# Nanobody interface review: acyl carrier protein

The target was acyl carrier protein from Bacillaceae: MNKNIKQKIDEILQEVFEIESVDESLLSRESNATWDSLKHLEIIMAIEEEFDIRFSAIEVTEVMNASDLYKIVEKKLYM

The starting nanobody, numbered sequentially along its chain: QVQLQESGGGLVQAGDSLRLSCAASGRTSGVKAMGWFRQAPGKEREFVAASFSFNLMSDSVKGRFTISRNNAKNTVYLQMNSLKPEDTAVYYCVALESRNGGKKPSRRYLQYWGQGTQVTVSS

The two are predicted to dock like this:
């Protein structure tokens, strides 16, 4: 895992959810009702701007937690 | 600083179509996404569709509704086909505006909501 990518994504998640740290086991769409559709859009848009990348519609629907974001972003930057 | 005006709601029969429009006015240059939510009586507001780098549709309306956006007019449209009684709701327009005005990558967005337009589908 590239620590710089993870750090930037965590900062985005901390700002969107107004939390001080990201707990990967608790911060998911399945276990966290505050991760609603609007926050999901905010997260995706913020990440696209931060890393200058584009998500596909399939990728957006597949993201369920912070770990999914790390994997997708790393893949798009270093494929 | 962004105002949203919905139009196009009304009373229709099951199987009919409606087209909703939402025009954004004011300082719209920072609006990155526009979309639609709906709220039926006694239920929570739910996502319907959004347009930003691509269009995203909820599973409940996929195949029946389509979203489009005219950036020159700062307007988003929701084409609703094959309407069902369960589509009855107040439909709200939402816009997401970049906080930083494009000076650097935005990490948070300001949310603007319309007053809503009623869609009623009778059987």
């Amino acid at each position: 895992m590239n620590k710089n990518i993870k750090q930037k994504i965590d900062e985005i998640l901390q700002e969107v959810f107004e939390i001080e740290s990201v707990d990967e086991s608790l911060l998911s769409r399945e276990s966290n009702a505050t991760w609603d559709s609007l926050k999901h859009l905010e997260i995706i848009m913020a990440i696209e701007e931060e890393f200058d990348i584009r998500f596909s519609a399939i990728e957006v629907t597949e993201v369920m937690n912070a770990s999914d974001l790390y994997k997708i972003v790393e893949k798009k930057l270093y494929m | 600083q962004v105002q949203l005006q919905e139009s196009g709601g009304g009373l229709v029969q099951a199987g009919d179509s409606l087209r909703l429009s939402c025009a954004a006015s004011g300082r719209t240059s920072g609006v990155k996404a526009m979309g639609w939510f709906r709220q039926a009586p006694g239920k929570e507001r739910e996502f319907v569709a959004a347009s930003f780098s691509f269009n995203l549709m909820s599973d409940s309306v996929k195949g029946r509704f389509t979203i489009s956006r005219n950036n020159a007019k700062n307007t988003v449209y929701l084409q609703m086909n094959s309407l069902k009684p369960e589509d009855t709701a107040v439909y709200y327009c939402v816009a997401l505006e970049s906080r930083n005005g494009g000076k650097k990558p935005s990490r948070r967005y300001l949310q603007y909501w319309g007053q809503g337009t009623q869609v009623t589908v009778s059987s």

All structures and binding effects here were predicted from modelled interfaces, and none was measured.

## CDR1, CDR2 and their neighbours

According to the structural model, the mutant combining Phe52Leu, Ser53Leu, Leu96Arg and Ser106Lys greatly decreased binding. Binder Phe52 and Leu96 had covered target Leu38, Leu41 and Met45, while the serines had hydrogen-bonded to target Glu48 and Glu49. The mutant could not be placed reliably on the target, so its contacts offered no explanation.

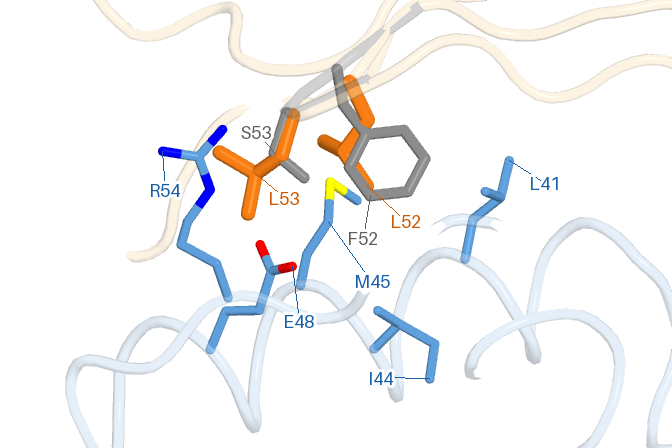
Phe52Leu and Ser53Leu are laid onto the starting pose near target Leu41, Met45 and Glu48, with old side chains gray, new ones orange and target residues blue. In every panel, a dashed line is a polar contact in that particular model; some don't hold up in repeat predictions, and the text doesn't count them.

Introduced into the starting design, Ala33Leu produced a large predicted gain in binding. The CDR1 alanine had reached only target Met45, whereas leucine also met Leu41. The longer side chain probably filled space over this hydrophobic stretch of helix. This mutant became the working design.

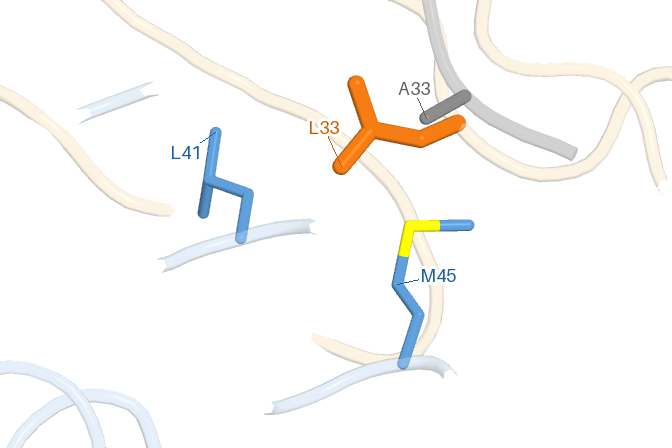
Ala33Leu is shown with target Leu41 and Met45.

What Phe54Leu did to predicted binding was strengthen it. The CDR2 phenylalanine had lain against target Leu41, Ile44 and Val60. Leucine sat by target Ser56 and Ala57 instead, and binder Phe52 took up Leu41 and Ile44, suggesting that the two rings had competed for one surface. The swap was carried forward.

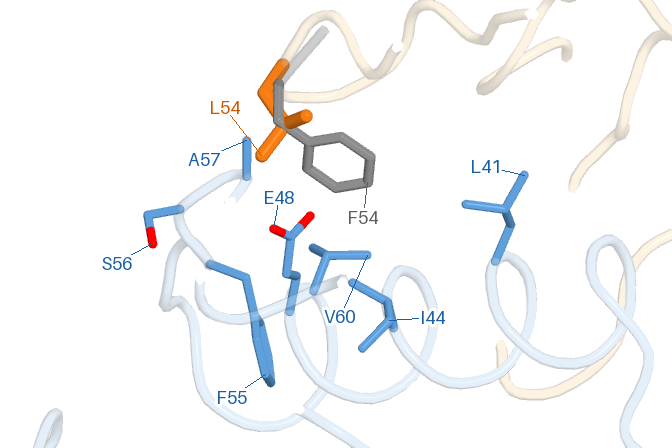
Phe54Leu is shown with target Leu41, Ile44, Ser56, Ala57 and Val60.

## CDR3 and the acidic surface

In the model, Pro105Lys left binding essentially unaffected. Like proline, the CDR3 lysine rested against target Glu49 and Glu50. It added a hydrogen bond to the Glu50 backbone but formed no salt bridge, and the working design kept proline.

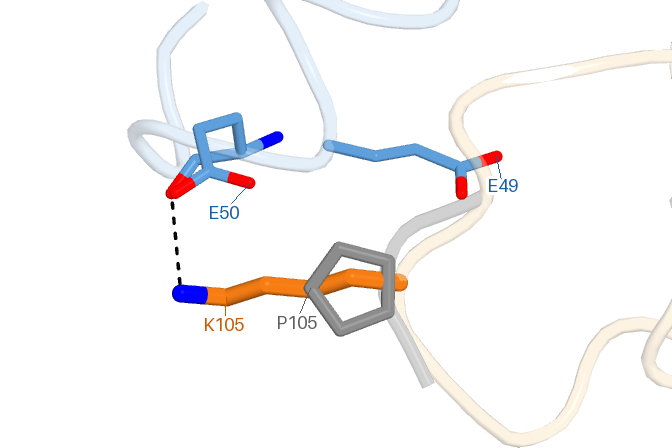
Pro105Lys is shown with target Glu49 and Glu50.

Introduced together, Pro105Lys, Arg107His, Tyr109Phe and Gln111Thr produced a gain in computed binding. Histidine gave up arginine's salt bridges to target Glu11, Glu15 and Glu50, but stayed against Ile12 and Glu15. Binder Lys105 now paired with Glu50, perhaps because arginine had vacated it.

Binder Phe109 lost the hydroxyl bond to target Glu49, but still covered Glu42, Met45 and Ala46, and its backbone bonded to Glu42. Threonine dropped glutamine's bond to Glu42 and only grazed target Leu38. No single swap could be credited, and all four entered the working design.

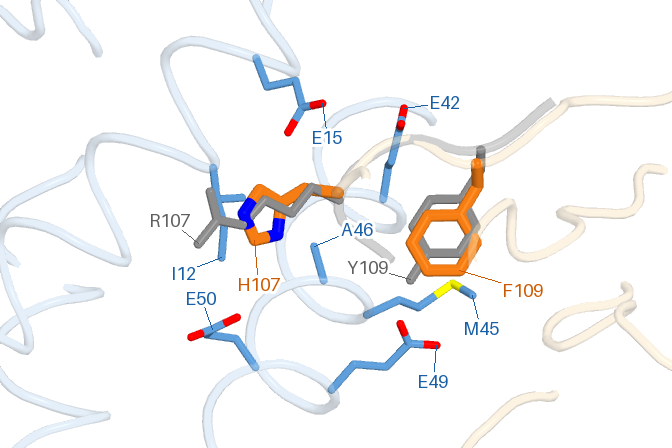
Arg107His and Tyr109Phe are shown with target Ile12, Glu15, Glu42, Met45, Ala46, Glu49 and Glu50.

## Around the target's Leu41 and Met45

The combination of Leu54Ser, Leu56Val, Leu96Trp and Ser98Asn sharply weakened predicted binding. In CDR2, serine lost target Ser56 and valine lost Ala57. In CDR3, tryptophan added target Leu41 and Glu42 to leucine's contacts, and asparagine bonded to Glu49. Thinner CDR2 packing or crowding by tryptophan may have outweighed these additions.

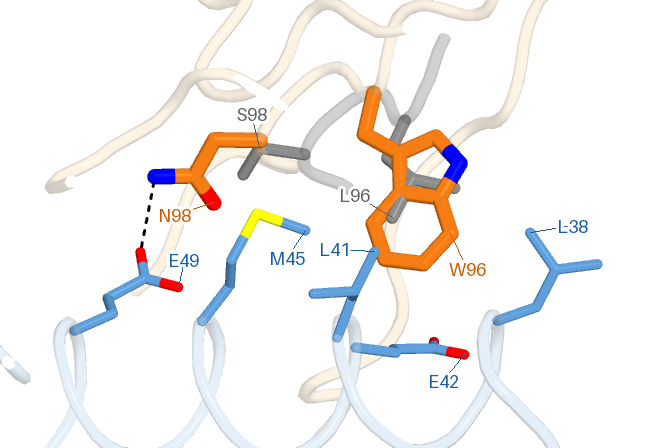
Leu96Trp and Ser98Asn are shown with target Leu38, Leu41, Glu42, Met45 and Glu49.

According to the model, Leu54Tyr decreased binding. Tyrosine left target Ser56 and Ala57 for Arg54, Phe55 and Val60, and hydrogen-bonded to Glu48. Meanwhile binder Ser53 lost its own Glu48 bond, and Phe52 lost target Leu41 and Ile44. As with the original phenylalanine, a ring here seemed to obstruct its neighbours.

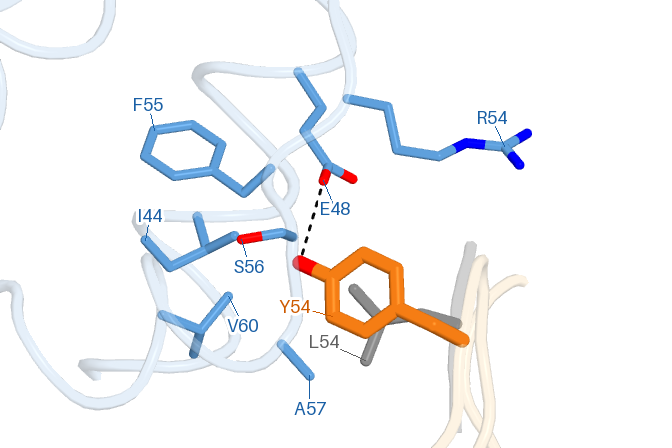
Leu54Tyr is shown with target Ile44, Glu48, Arg54, Phe55 and Val60.

Placed in the working design, Phe109Leu produced a predicted loss in binding. Leucine retained target Glu42 and Met45 but fell short of Ala46 and Glu49. New hydrogen bonds from binder Ser98 and His107 did not compensate, suggesting that the ring's broad coverage of the helix mattered more.

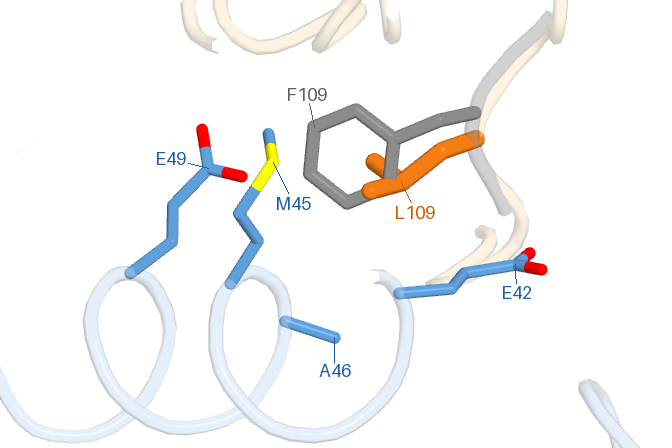
Phe109Leu is shown with target Glu42, Met45, Ala46 and Glu49.

Together, Phe52Leu, Ser53Tyr, Leu56Glu and Arg108Ala weakened modelled binding severely. Binder Leu52 held only target Met45, and Glu56 lost leucine's hold on Ala57 and Val60. Alanine removed arginine's salt bridges to target Glu18 and Glu42. Tyrosine kept the Glu48 bond and added one to the target's Phe55 backbone, apparently too little to offset the lost packing and charge pairing.

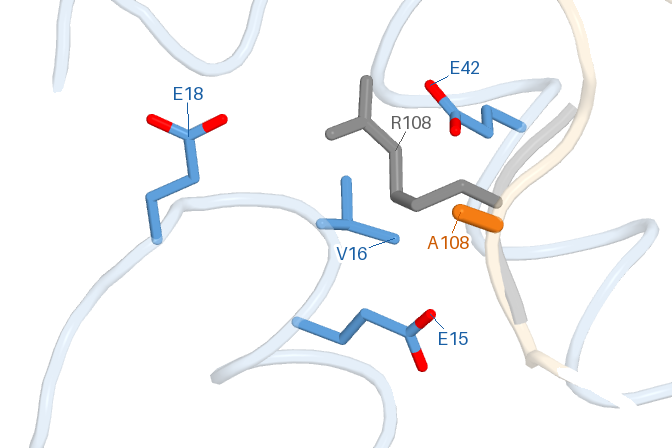
Arg108Ala is shown with target Glu15, Val16, Glu18 and Glu42.

The model indicated that Phe109Asn decreased binding. Of the ring's partners, asparagine kept only target Met45, and the backbone bond to Glu42 disappeared. Binder Leu33 and Phe52 also slipped off Met45, so a small polar residue here may have loosened the wider hydrophobic cluster.

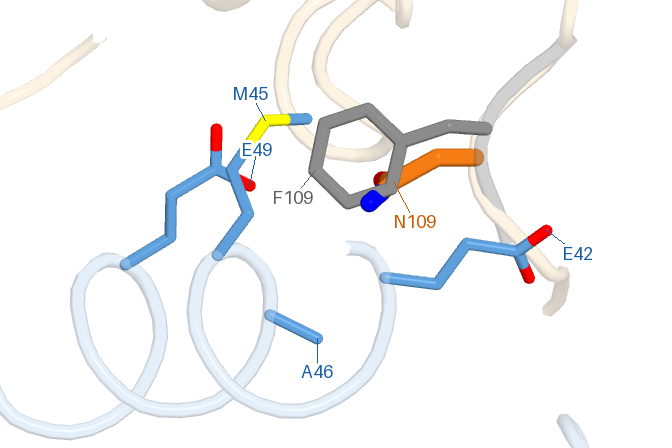
Phe109Asn is shown with target Glu42, Met45, Ala46 and Glu49.

Introduced into the working design, Lys32Arg produced no net change in predicted binding. Arginine leaned on target Met45 as lysine had and added a salt bridge to Glu49, but binder Phe109 lost touch with Glu49. The effects may have cancelled, and lysine stayed.

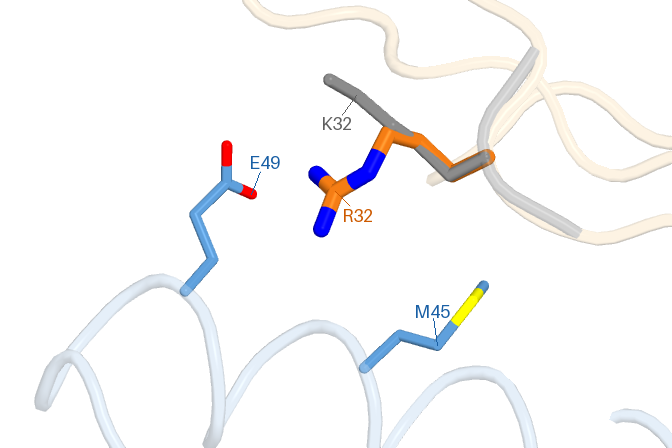
Lys32Arg is shown with target Met45 and Glu49.

What Leu33Ala, Ser106Thr, Arg108Gly and Thr111Arg did to computed binding was weaken it greatly. Alanine surrendered target Leu41, undoing an earlier gain, and threonine lost serine's bond to Glu15. Glycine abandoned target Val16, Glu18 and Glu42. Binder Arg111 took over a salt bridge to Glu42 but sat near the target's Lys39, where like charges could repel.

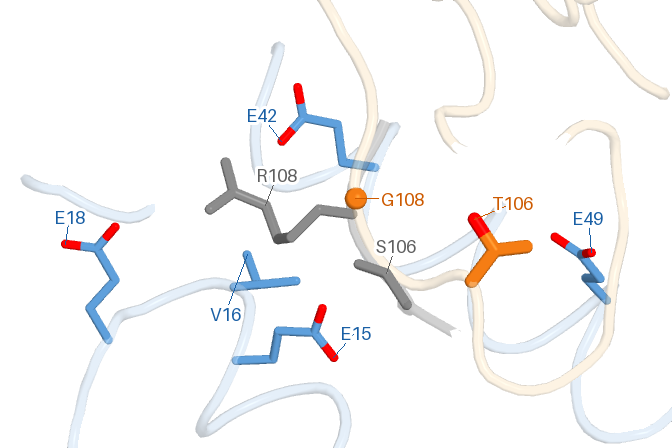
Arg108Gly and Ser106Thr are shown with target Glu15, Val16, Glu18, Glu42 and Glu49.

According to the model, Phe52Leu alone greatly decreased binding. The ring had spanned target Leu41, Ile44 and Met45, while leucine merely brushed Met45 and Glu48. Hydrophobicity without the ring's reach seemed insufficient, and this swap may explain much of the loss in the earlier mutants that contained it.

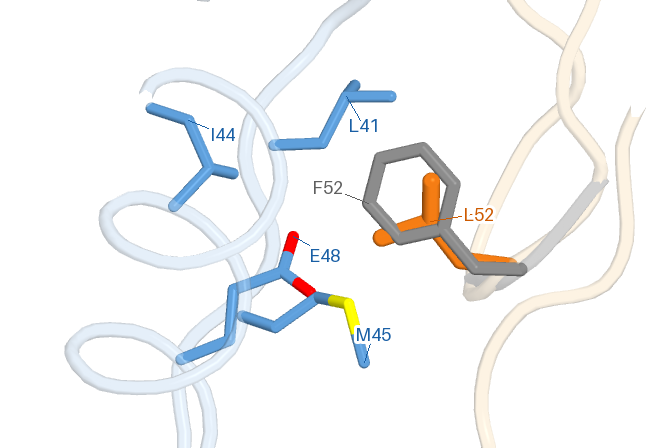
Phe52Leu is shown with target Leu41, Ile44, Met45 and Glu48.

Added together, Ser53Asn, Leu56Met, Phe109Gly and Thr111Ser produced a large predicted loss. The new residues at binder positions 53 and 111 behaved much like the old, and methionine kept target Val60 but lost Ala57. Glycine left the helix from target Glu42 to Glu49 without its covering ring. That was the likeliest cause, given the single swaps at 109, although binder Arg99 gained a salt bridge to target Glu50.

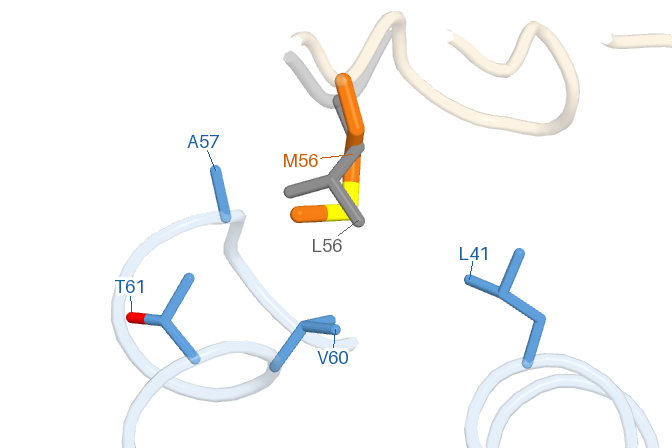
Leu56Met is shown with target Leu41, Ala57, Val60 and Thr61.

Leu33Ala with Asn55Asp, Leu96Ile and Ser106Pro markedly weakened modelled binding. Alanine again lost target Leu41, though isoleucine reached it. Aspartate hardly met the target, and proline replaced serine's bond to target Glu15 with simple contact. The binder's framework Phe37 and Phe47 lost target Leu38 and Leu41, respectively. Reversing the swap at 33 probably contributed.

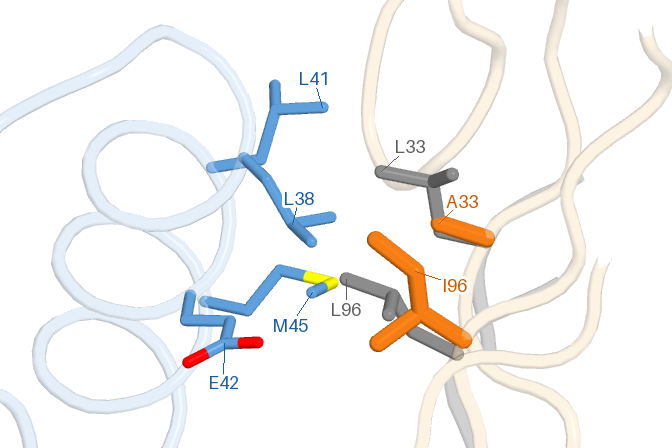
Leu96Ile and Leu33Ala are shown with target Leu38, Leu41, Glu42 and Met45.

In the model, Phe52Lys, Leu54Glu, Leu56Asp and Phe109Tyr decreased binding steeply. The pose shifted, and the newly charged CDR2 residues left their hydrophobic partners, although binder Asp56 paired with target Arg54. Tyrosine kept most of phenylalanine's contacts and regained its bond to target Glu49. The trouble more likely came from presenting charges to a largely nonpolar patch.

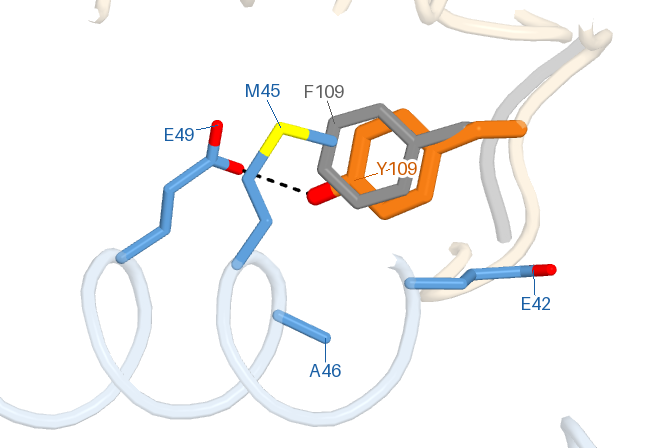
Phe109Tyr is shown with target Glu42, Met45, Ala46 and Glu49.

Introduced into the working design, Phe52Tyr produced a loss in predicted binding. Tyrosine kept target Met45 but lost Leu41 and Ile44. Its hydroxyl found no hydrogen-bond partner on the target and may have kept the ring from settling against those nonpolar side chains.

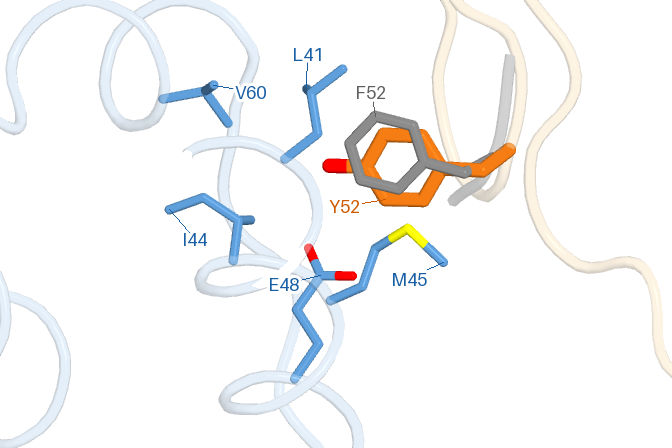
Phe52Tyr is shown with target Leu41, Ile44, Met45, Glu48 and Val60.

What Leu33Phe did to computed binding was weaken it. The ring met target Leu41 and Met45 just as leucine had, but binder Lys32 lost Met45, and binder Leu54 and Leu56 lost target Ser56 and Val60, respectively. Alanine had seemed too small here, and phenylalanine appeared bulky enough to unseat other residues.

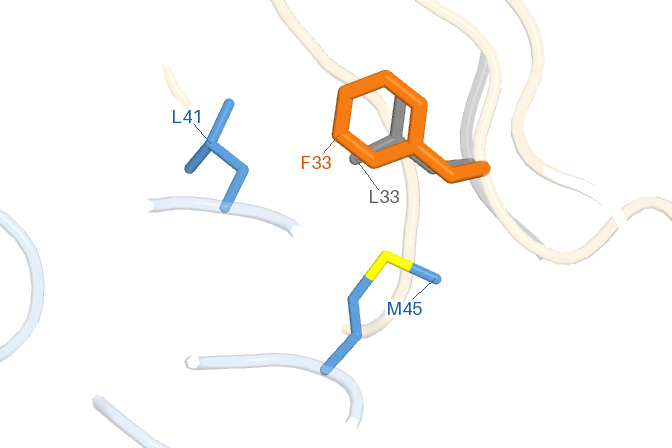
Leu33Phe is shown with target Leu41 and Met45.

According to the model, Phe52Trp, Leu56Trp, Leu96Met and Phe109Met together decreased binding. Binder Trp52 traded target Ile44 and Met45 for Val60 and a bond to Glu48, which binder Ser53 lost. Trp56 spread to target His40, Leu41 and Thr61, and Met96 added Leu41 and Glu42, while Met109 lost Glu49. The contacts did not clearly explain the result, but extra bulk brought no predicted advantage.

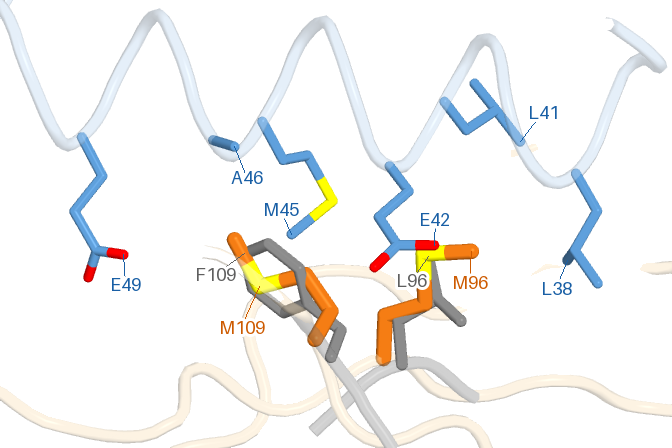
Phe109Met and Leu96Met are shown with target Leu38, Leu41, Glu42, Met45, Ala46 and Glu49.

## The interface as a whole

The best design carried Ala33Leu, Phe54Leu, Pro105Lys, Arg107His, Tyr109Phe and Gln111Thr. It had a confidently modelled interface and was predicted to bind far better than the start.

Its sequence was: QVQLQESGGGLVQAGDSLRLSCAASGRTSGVKLMGWFRQAPGKEREFVAASFSLNLMSDSVKGRFTISRNNAKNTVYLQMNSLKPEDTAVYYCVALESRNGGKKKSHRFLTYWGQGTQVTVSS

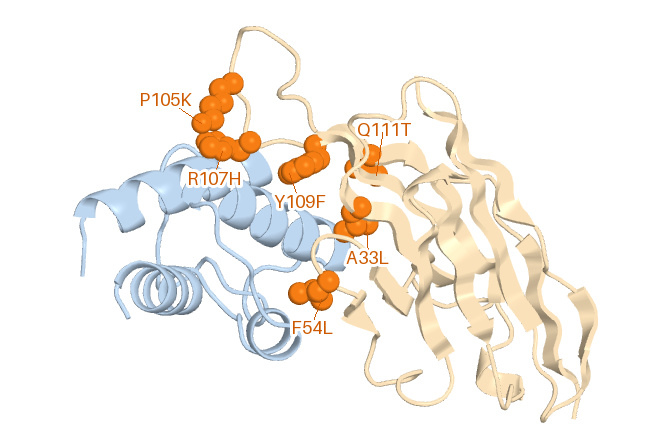
The final complex is shown with the target pale blue, the binder pale orange and the side chains that differ from the start as orange spheres.

The predictions favored close hydrophobic coverage of the target's Leu38, Leu41, Ile44 and Met45. Single swaps supported a leucine at binder position 33 and phenylalanines at 52 and 109, the latter stretching from target Glu42 to Glu49. They also favored leucine over an aromatic ring at binder position 54. Binder Leu56 beside target Ala57 and Val60, and Leu96 beside Leu38 and Met45, completed this surface, though neither was tested alone.

On the target's acidic side, the favored design paired binder Arg108 with Glu18 and Glu42, and Lys105 with Glu50. Binder His107 lay against target Ile12 and Glu15, and Ser53 bonded to Glu48. These preferences were less certain because they came from combined swaps.

The predictions argued against shrinking binder positions 33, 52 or 109, placing rings at 33 or 54, adding a hydroxyl at 52, or loading CDR2's hydrophobic positions with charge. An added salt bridge or hydrogen bond did not by itself improve modelled binding, and the best-supported gains came from side chains sized to fit the hydrophobic patch without displacing their neighbours.